A tyrosine on a loop beside a helical surface of leucine, isoleucine and valine is the landmark of this site. The target is a DUF6415 family natural product biosynthesis protein from Streptomyces, possibly one domain of it, and the binder is a 91-residue minibinder. All structures are computed, and every effect comes from comparing modelled interfaces rather than from measurement.

Target: MVTVTGSATTHPALAGYVCNDTATVRRALAGLRRSLAAEAVTDQVYSDLNAVLDWHADPTSDQILLITERLRATTVLLIGVVPRLVHPYPTEAMLRLLDVSARHPQPDETLGHVRRLALAVLSVLDLLGDAAP

Starting binder: MSEPKRKILSKGKSAGFSEFEIRILEALLNGDPEEAVEALAEEFRKGSIDDETIDRAGTFLYENIDLLSPEDRREVLEAFVEFMRLLQELR

A model of the two together, with the target as the first chain:
């Protein structure tokens, strides 16, 4: 039996709502690679999460559109993978992910939307990393 | 059943979904995950449950969920995640 001890260090951040720890994102993705779900997540997903979640990120409108589309594709893969690998089924995290992913933001809300989508994807990826054998 | 929900079911039938898969989709579209589980349990008693069938139905629902109003979409997604939770308990 393999026990994964996930340690998400929450830094006291004055902003409080933007992840500025790329090591945490890399850790979640590395955990995912140890499972059958690793095929669902590519280096591109890792890059996309950093591109919108870094505190200093300033993605262009074209990047926001592309990243949104790719994170929606990742959501489809997670639909199939999560019930096999995460126990108990993470109802709240998946509902949040699916709800955000299905929304189509107004043009002036696209950055906020893609950041919420990225956070929802990261939350689920973190659960997959904790569940990896 | 609302017209967008009937459109989703019609698309499923045209895509070749079985009566079993259509029953699951209809139950989820009606916000009734327990009925979806009952359909699954009946098919299990007939001798097979295929993970690909469940994945296919779930993916189809997600890909067509934007045809629903935001309120219906939320209700259907709630039913879907509850169905996945209940399904996991069957295994």
């Amino acid at each position: 039996m393999v026990t994964v001890t996930g340690s998400a260090t929450t830094h006291p951040a004055l902003a409080g709502y933007v992840c500025n720890d790329t090591a945490t994102v890399r850790r979640a993705l590395a955990g995912l690679r140890r499972s059958l779900a690793a095929e669902a997540v590519t280096d591109q997903v890792y890059s996309d999460l950093n591109a919108v979640l870094d505190w200093h990120a300033d993605p262009t409108s074209d990047q926001i559109l592309l990243i949104t589309e790719r994170l929606r594709a990742t959501t489809v893969l997670l639909i199939g993978v999560v019930p096999r690998l995460v126990h108990p089924y993470p109802t709240e995290a998946m509902l949040r992910l699916l709800d955000v992913s299905a929304r189509h933001p107004q043009p002036d809300e696209t950055l906020g939307h893609v950041r919420r989508l990225a956070l929802a994807v990261l939350s689920v990826l973190d659960l997959l990393g904790d569940a990896a054998p | 059943m609302s017209e967008p929900k009937r459109k989703i079911l019609s698309k499923g039938k045209s895509a070749g979904f079985s009566e079993f898969e259509i029953r699951i989709l209809e139950a989820l579209l009606n916000g009734d995950p327990e009925e979806a589980v009952e359909a699954l349990a009946e098919e299990f008693r007939k001798g097979s449950i295929d993970d690909e069938t469940i994945d296919r139905a779930g993916t189809f629902l997600y890909e067509n969920i934007d045809l629903l109003s935001p309120e219906d979409r939320r209700e259907v997604l709630e039913a879907f995640v509850e169905f996945m939770r209940l399904l996991q308990e069957l295994r």

The binder presents its fourth and fifth helices. On helix 4, Y62 lies across the target's T75, V76, I79 and L98 and hydrogen-bonds to its S101. Helix 5 runs from the target's D99 and R103, past L95, to the loop bearing that tyrosine, Y89. All mutations are in the binder, and each variant is compared with the parent sequence, the best design up to that point.

What happens when D55S/Y62D puts two small polar side chains on helix 4?

Prediction: computed binding goes down sharply, and the model cannot place the binder reliably. The binder's D55 only grazes the target's G80, whereas Y62 covers a broad, mostly nonpolar patch. Trading that ring for a short, charged aspartate is the likelier cause, though the mutations are not separated. The parent stays.

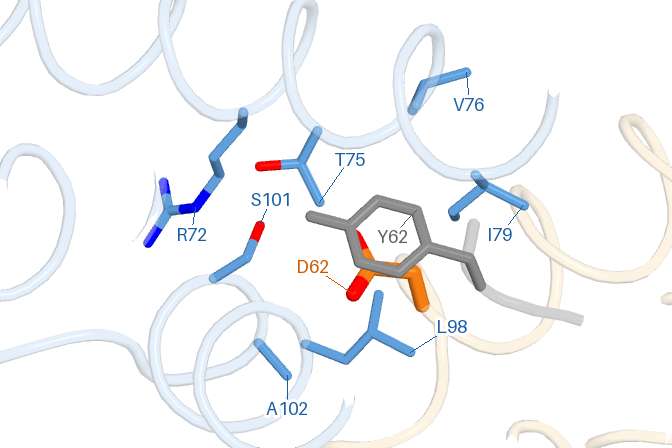
Y62D beside the target's T75, V76, I79, L98 and S101, with the old side chain gray, the new one orange and target residues blue. Throughout, dashed lines are the polar contacts of just the one model drawn; the description keeps to bonds found in a majority of the models.

How does helix 5 respond to R73Q/E78S/M84Q/R85S?

Prediction: computed binding is about level. The binder's Q73 removes a positive charge near the target's R103, and Q84 and S85 still touch the target's Y89. However, position 84 loses the target's P83, S78 scarcely reaches its L95, and the salt bridge from binder R74 to target D99 disappears. Gains and losses may cancel, or these positions may simply be tolerant. The parent is kept.

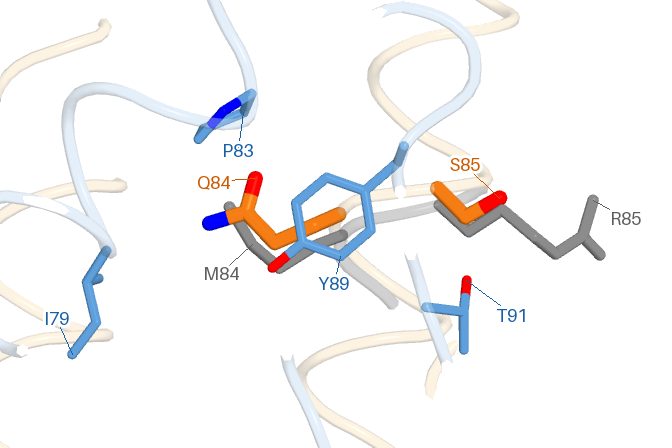
M84Q and R85S near the target's I79, P83, Y89 and T91.

What about R73L/R74I/E78D/F80Y, on the same helix?

Prediction: a large fall in computed binding, with no dependable placement. Isoleucine at binder position 74 cannot pair with the target's D99, aspartate at 78 has less reach toward its L95, and tyrosine at 80 adds a hydroxyl near its I79 and L98. No single mutation can be blamed, and the set is dropped.

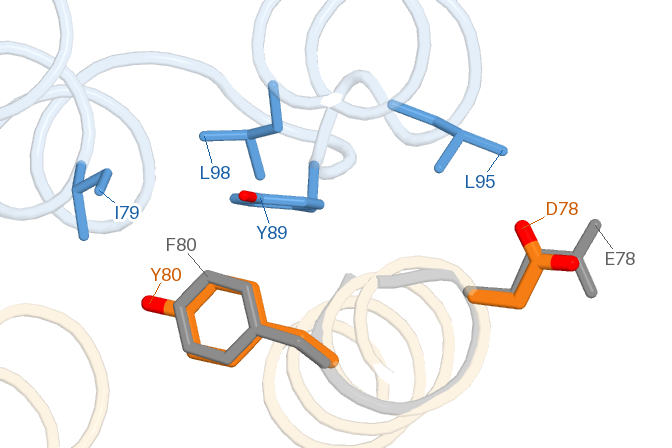
F80Y and E78D, laid onto the parent's pose, with the target's I79, Y89, L95 and L98.

Where does M84Q/Q88M leave the end facing the target's loop?

Prediction: computed binding goes down. The binder's Q88 hydrogen-bonds to the backbone of the target's P83, V86 and Y89. Methionine still nestles against the loop but has no amide to make those bonds. Since Q84 keeps its predecessor's contacts here and appeared earlier in a neutral variant, Q88M is the stronger suspect. The parent remains.

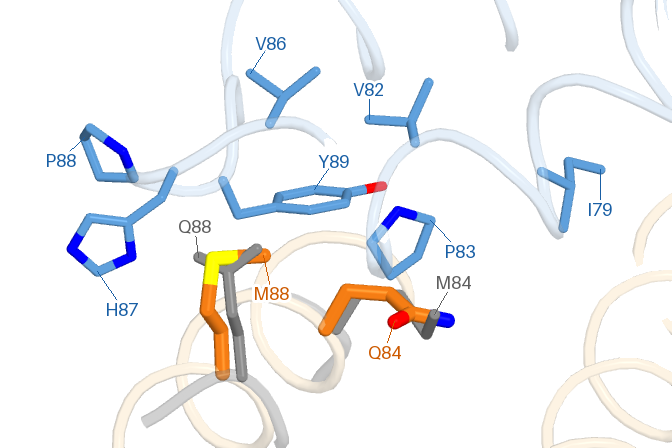
Q88M and M84Q against the target's P83, V86, H87, P88 and Y89.

And if helix 4 receives D55N/T59V?

Prediction: computed binding goes up. Both original residues hardly reach the target. Now the binder's N55 hydrogen-bonds to the backbone of the target's G80, and V59 rests on its V76 and I79. Asparagine can donate a hydrogen bond where aspartate cannot, and valine replaces threonine's hydroxyl with a methyl suited to greasy neighbours. Either or both may account for the gain. This variant becomes the parent sequence.

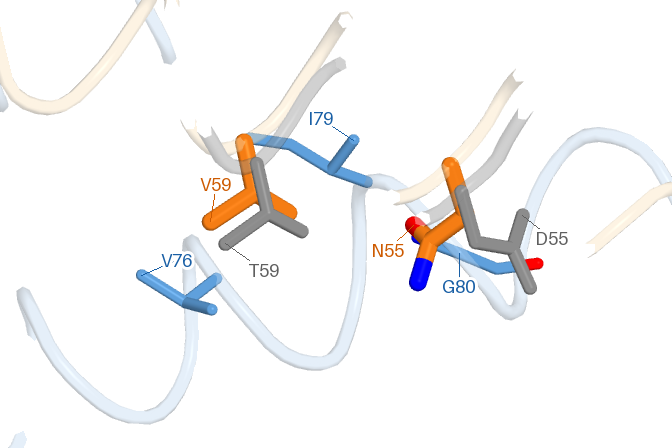
T59V and D55N beside the target's V76, I79 and G80.

What follows from R73A/E78K/F80L/V81R?

Prediction: computed binding drops steeply, and no trustworthy complex emerges. The binder's V81 sits among the target's Y89, T91, M94 and L95, a snug setting for a long, charged arginine. That mismatch is a plausible cause, although F80L also removes a ring from the target's I79 and L98, and E78K reverses a charge. None is retained.

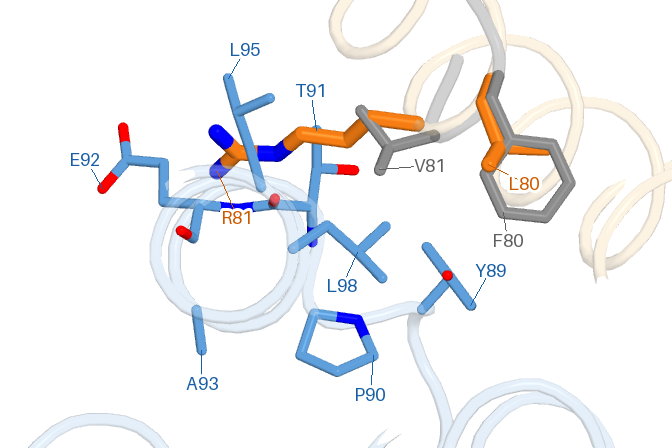
V81R and F80L, overlaid on the parent's pose, near the target's Y89, T91, L95 and L98.

What does Y62F/D66N do to the polar contacts of helix 4?

Prediction: computed binding holds roughly steady. The binder's F62 covers the same patch as tyrosine but loses the hydrogen bond to the target's S101. Meanwhile, N66 gains bonds to the target's H104 and the backbone of its A102. The ring appears to matter more than the hydroxyl, though the new bonds could mask a cost. The parent is unchanged.

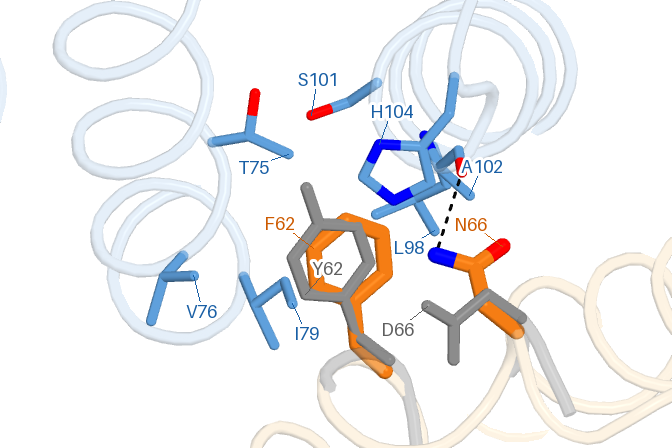
Y62F and D66N with the target's V76, I79, L98, S101, A102 and H104.

Do the scattered mutations K5A/S48T/T53I/D66S make a difference?

Prediction: computed binding rises. Binder positions 5, 48 and 53 have no lasting contact with the target before or after, and S66 skims the target's A102 and H104 just as aspartate does. The binder's F80 even loses touch with the target's I79. The contacts do not explain this gain, but all four mutations enter the parent sequence.

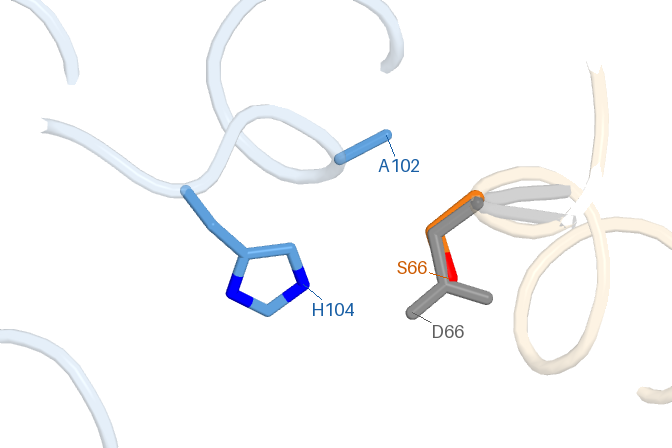
D66S near the target's A102 and H104, with the old binder laid onto the new pose.

How does the binder fare with V81T/Q88F?

Prediction: computed binding goes far down, and the binder shifts. Its T81, similar to valine in shape but more polar, loses the target's T91. Its F88 touches only the target's P83, with none of glutamine's backbone bonds. As with methionine, nonpolar bulk at 88 seems a poor substitute for an amide, though T81 may share the blame. The parent stands.

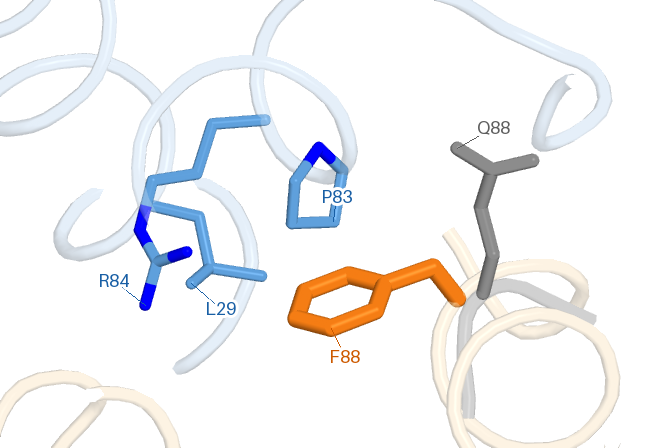
Q88F with the target's L29, P83 and R84, the old binder superimposed on the new pose.

What comes of changing both helices with Y62K/L77V/E78P/L87K?

Prediction: computed binding falls heavily, leaving no credible docking. Lysine removes the binder's ring at 62, valine shortens the side chain meeting the target's L98 and D99, and proline at 78 is liable to distort helix 5. Binder position 87 makes no steady contact in the parent. With several plausible causes, the variant is set aside.

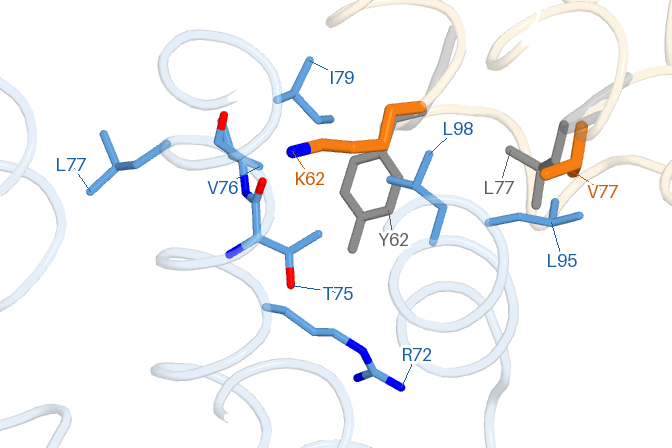
Y62K and L77V, placed on the parent's pose, near the target's T75, V76, I79, L95 and L98.

What is the effect of trimming two hydrophobic residues with F44L/I65V?

Prediction: computed binding is essentially unchanged. Binder position 44 stays clear of the interface, and position 65 brushes the target's A102 with either side chain. Neither mutation is adopted.

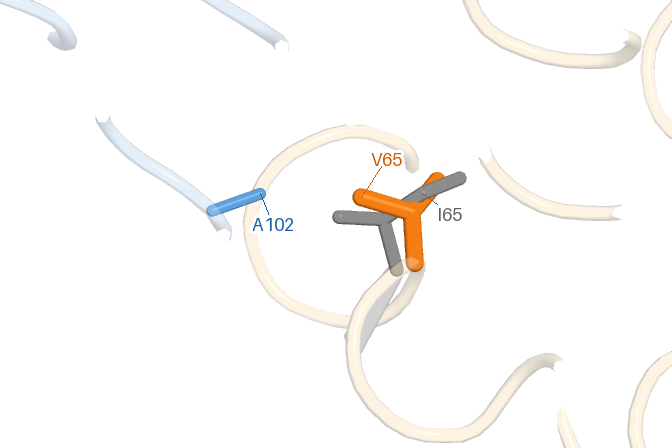
I65V next to the target's A102.

Suppose helix 5 becomes more hydrophobic through R74Y/L77Y/E78W/Q88L: what then?

Prediction: computed binding goes down a long way, and the binder's placement becomes uncertain. The binder gives up the side chains that form a salt bridge to the target's D99 and hydrogen bonds to its loop. Large rings may also crowd the target's L95 and L98. The parent carries on.

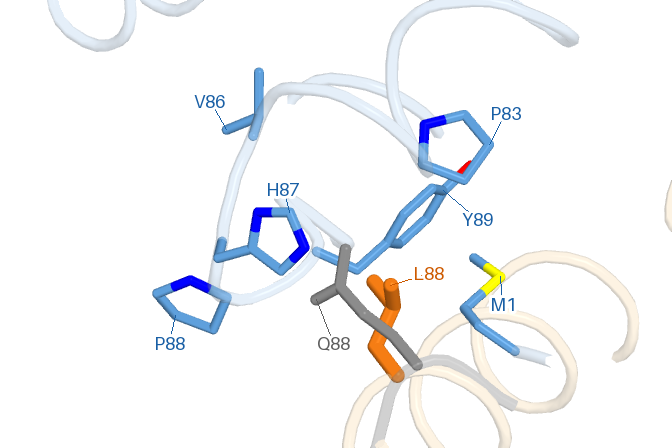
Q88L, mapped onto the parent's pose, beside the target's P83, V86, H87, P88 and Y89.

Which way does I49L/D50Q/R73L/L77I move things?

Prediction: computed binding declines. Binder positions 49 and 50 lose faint contacts with the target's V2. Leucine at 73 removes the like charge near the target's R103 but makes only glancing contacts. The binder's I77 still meets the target's L98 and D99, while R74 slips off its L95 and F80 regains its I79. Altered packing along helix 5 might be responsible, but the contacts give no clear answer. These mutations are left behind.

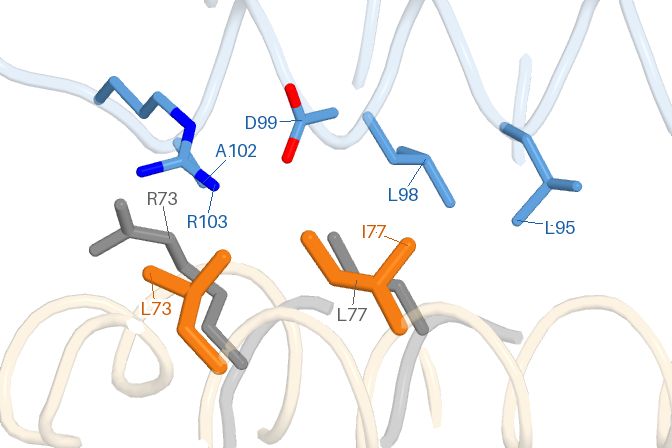
L77I and R73L by the target's L95, L98, D99, A102 and R103.

What should we expect from E34A/I65V/E75A/F80Y?

Prediction: computed binding goes up. The binder's alanines make no steady target contact, V65 still grazes the target's A102, and Y80 meets its L98 as phenylalanine does. Elsewhere, the binder's Y62 reaches the target's A102 and R73 forms a salt bridge with its D99. Removing two negative charges may favor that pairing, but no mutation is isolated. Evidently, tyrosine at 80 can be accommodated, despite its part in an earlier loss. This is the new parent sequence.

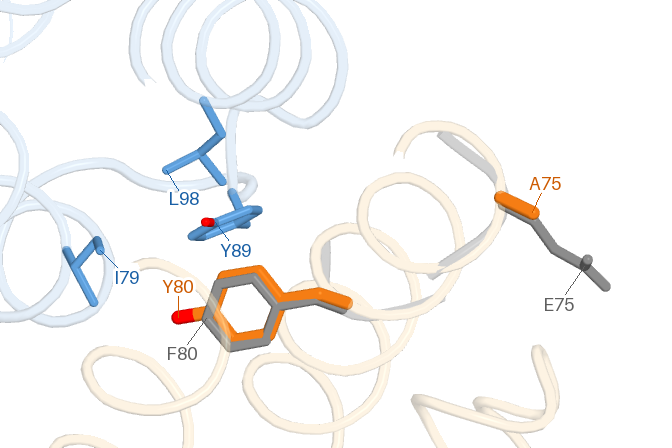
F80Y and E75A, shown with the target's I79, Y89 and L98.

How is the interface affected by V59M/Y80V/V81N/Q88S?

Prediction: computed binding goes down greatly, and the binder adopts a different pose. Its position 59 leaves the target's V76 and I79 for P83 and R84, while V80 and S88 lose steady contact. The binder's N81 hydrogen-bonds to the target's T91, which apparently cannot make up for the lost packing and loop bonds. The parent is retained.

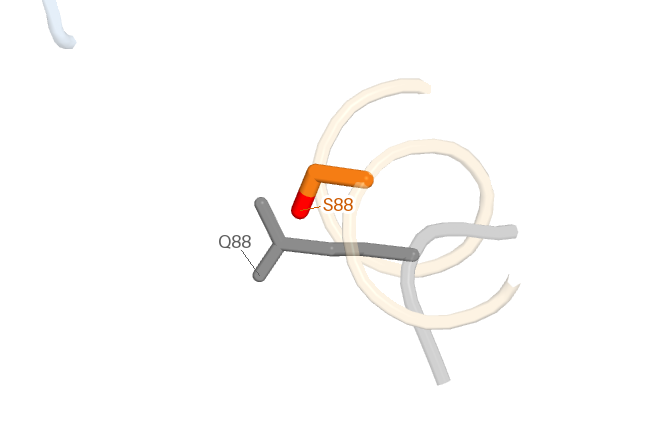
Q88S, with the old binder laid onto the new pose and no target residue near enough to draw.

What results from G58F/E63S/V81S/M84S?

Prediction: a steep loss of computed binding, with no convincing arrangement of the chains. Serines at binder positions 81 and 84 remove nonpolar surface that rests against the target's Y89 and its neighbours. Phenylalanine at 58 could also collide with the target's I79, while the binder's E63 has little contact to lose. The variant is discarded.

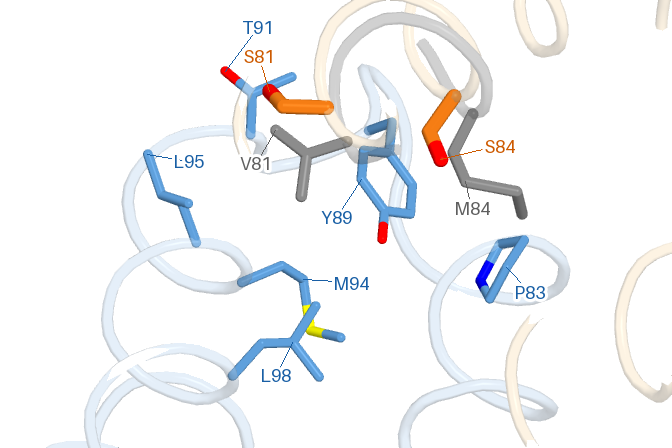
V81S and M84S, set on the parent's pose, with the target's P83, Y89, T91, M94 and L95.

And what does S66G/L77Y/M84K/Q88P bring?

Prediction: computed binding plunges, and the model finds no reliable fit. The binder's P88 cannot donate hydrogen bonds to the target's loop, K84 brings charge beside its P83 and Y89, and Y77 adds bulk at its L98. Glycine and proline may also weaken the helices. The parent stays in place.

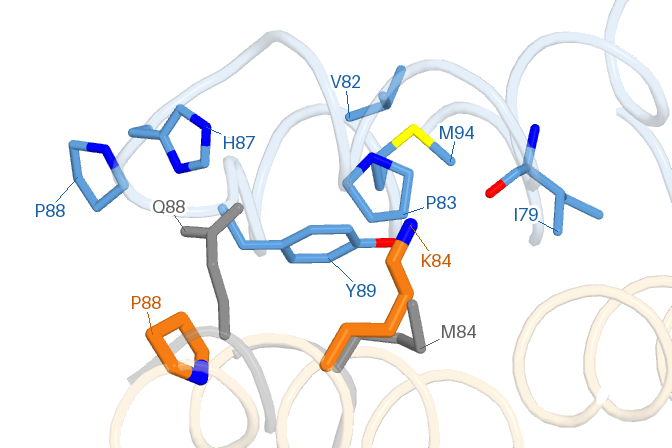
Q88P and M84K, laid over the parent's pose, near the target's P83, H87, P88 and Y89.

The best design overall is therefore the one reached with E34A/I65V/E75A/F80Y, which also carries D55N/T59V and K5A/S48T/T53I/D66S. Its computed binding is far above that of the start, and its interface is predicted with confidence.

Final binder: MSEPARKILSKGKSAGFSEFEIRILEALLNGDPAEAVEALAEEFRKGTIDDEIINRAGVFLYENVSLLSPEDRRAVLEAYVEFMRLLQELR

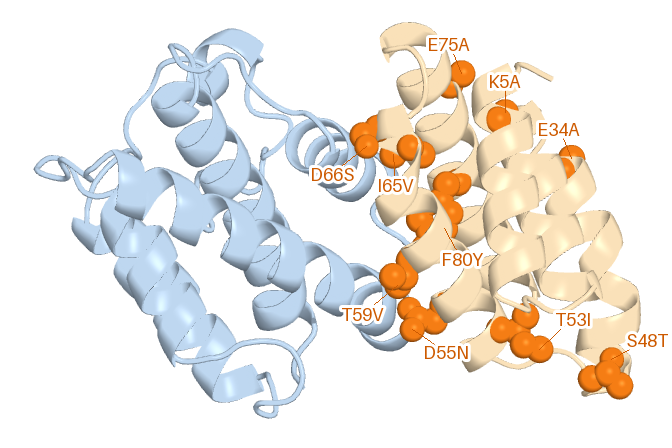
The final complex, with the target pale blue, the binder pale orange and side chains that differ from the start as orange spheres.

So what does this target want? On helix 4, the predictions favor an aromatic ring at binder position 62 over the target's T75, V76, I79 and L98, with valine at 59 beside it. On helix 5, they favor compact, nonpolar V81 among the target's Y89, T91, M94 and L95, with leucine at 77 and a ring at 80 against its L98. At one end, the binder's Q88 supplies an amide for the target's loop backbone, and every variant replacing it lowers computed binding. At the other, arginines at 73 and 74 pair with the target's D99, although a neutral variant manages without those bridges. Binder positions 66, 78, 84 and 85 appear more forgiving.

The predictions disfavor charge at 62, polar or charged residues at 81, loss of the amide at 88, and bulky rings or prolines along the contacting face of helix 5. Because the mutations come in groups, these remain inferred preferences.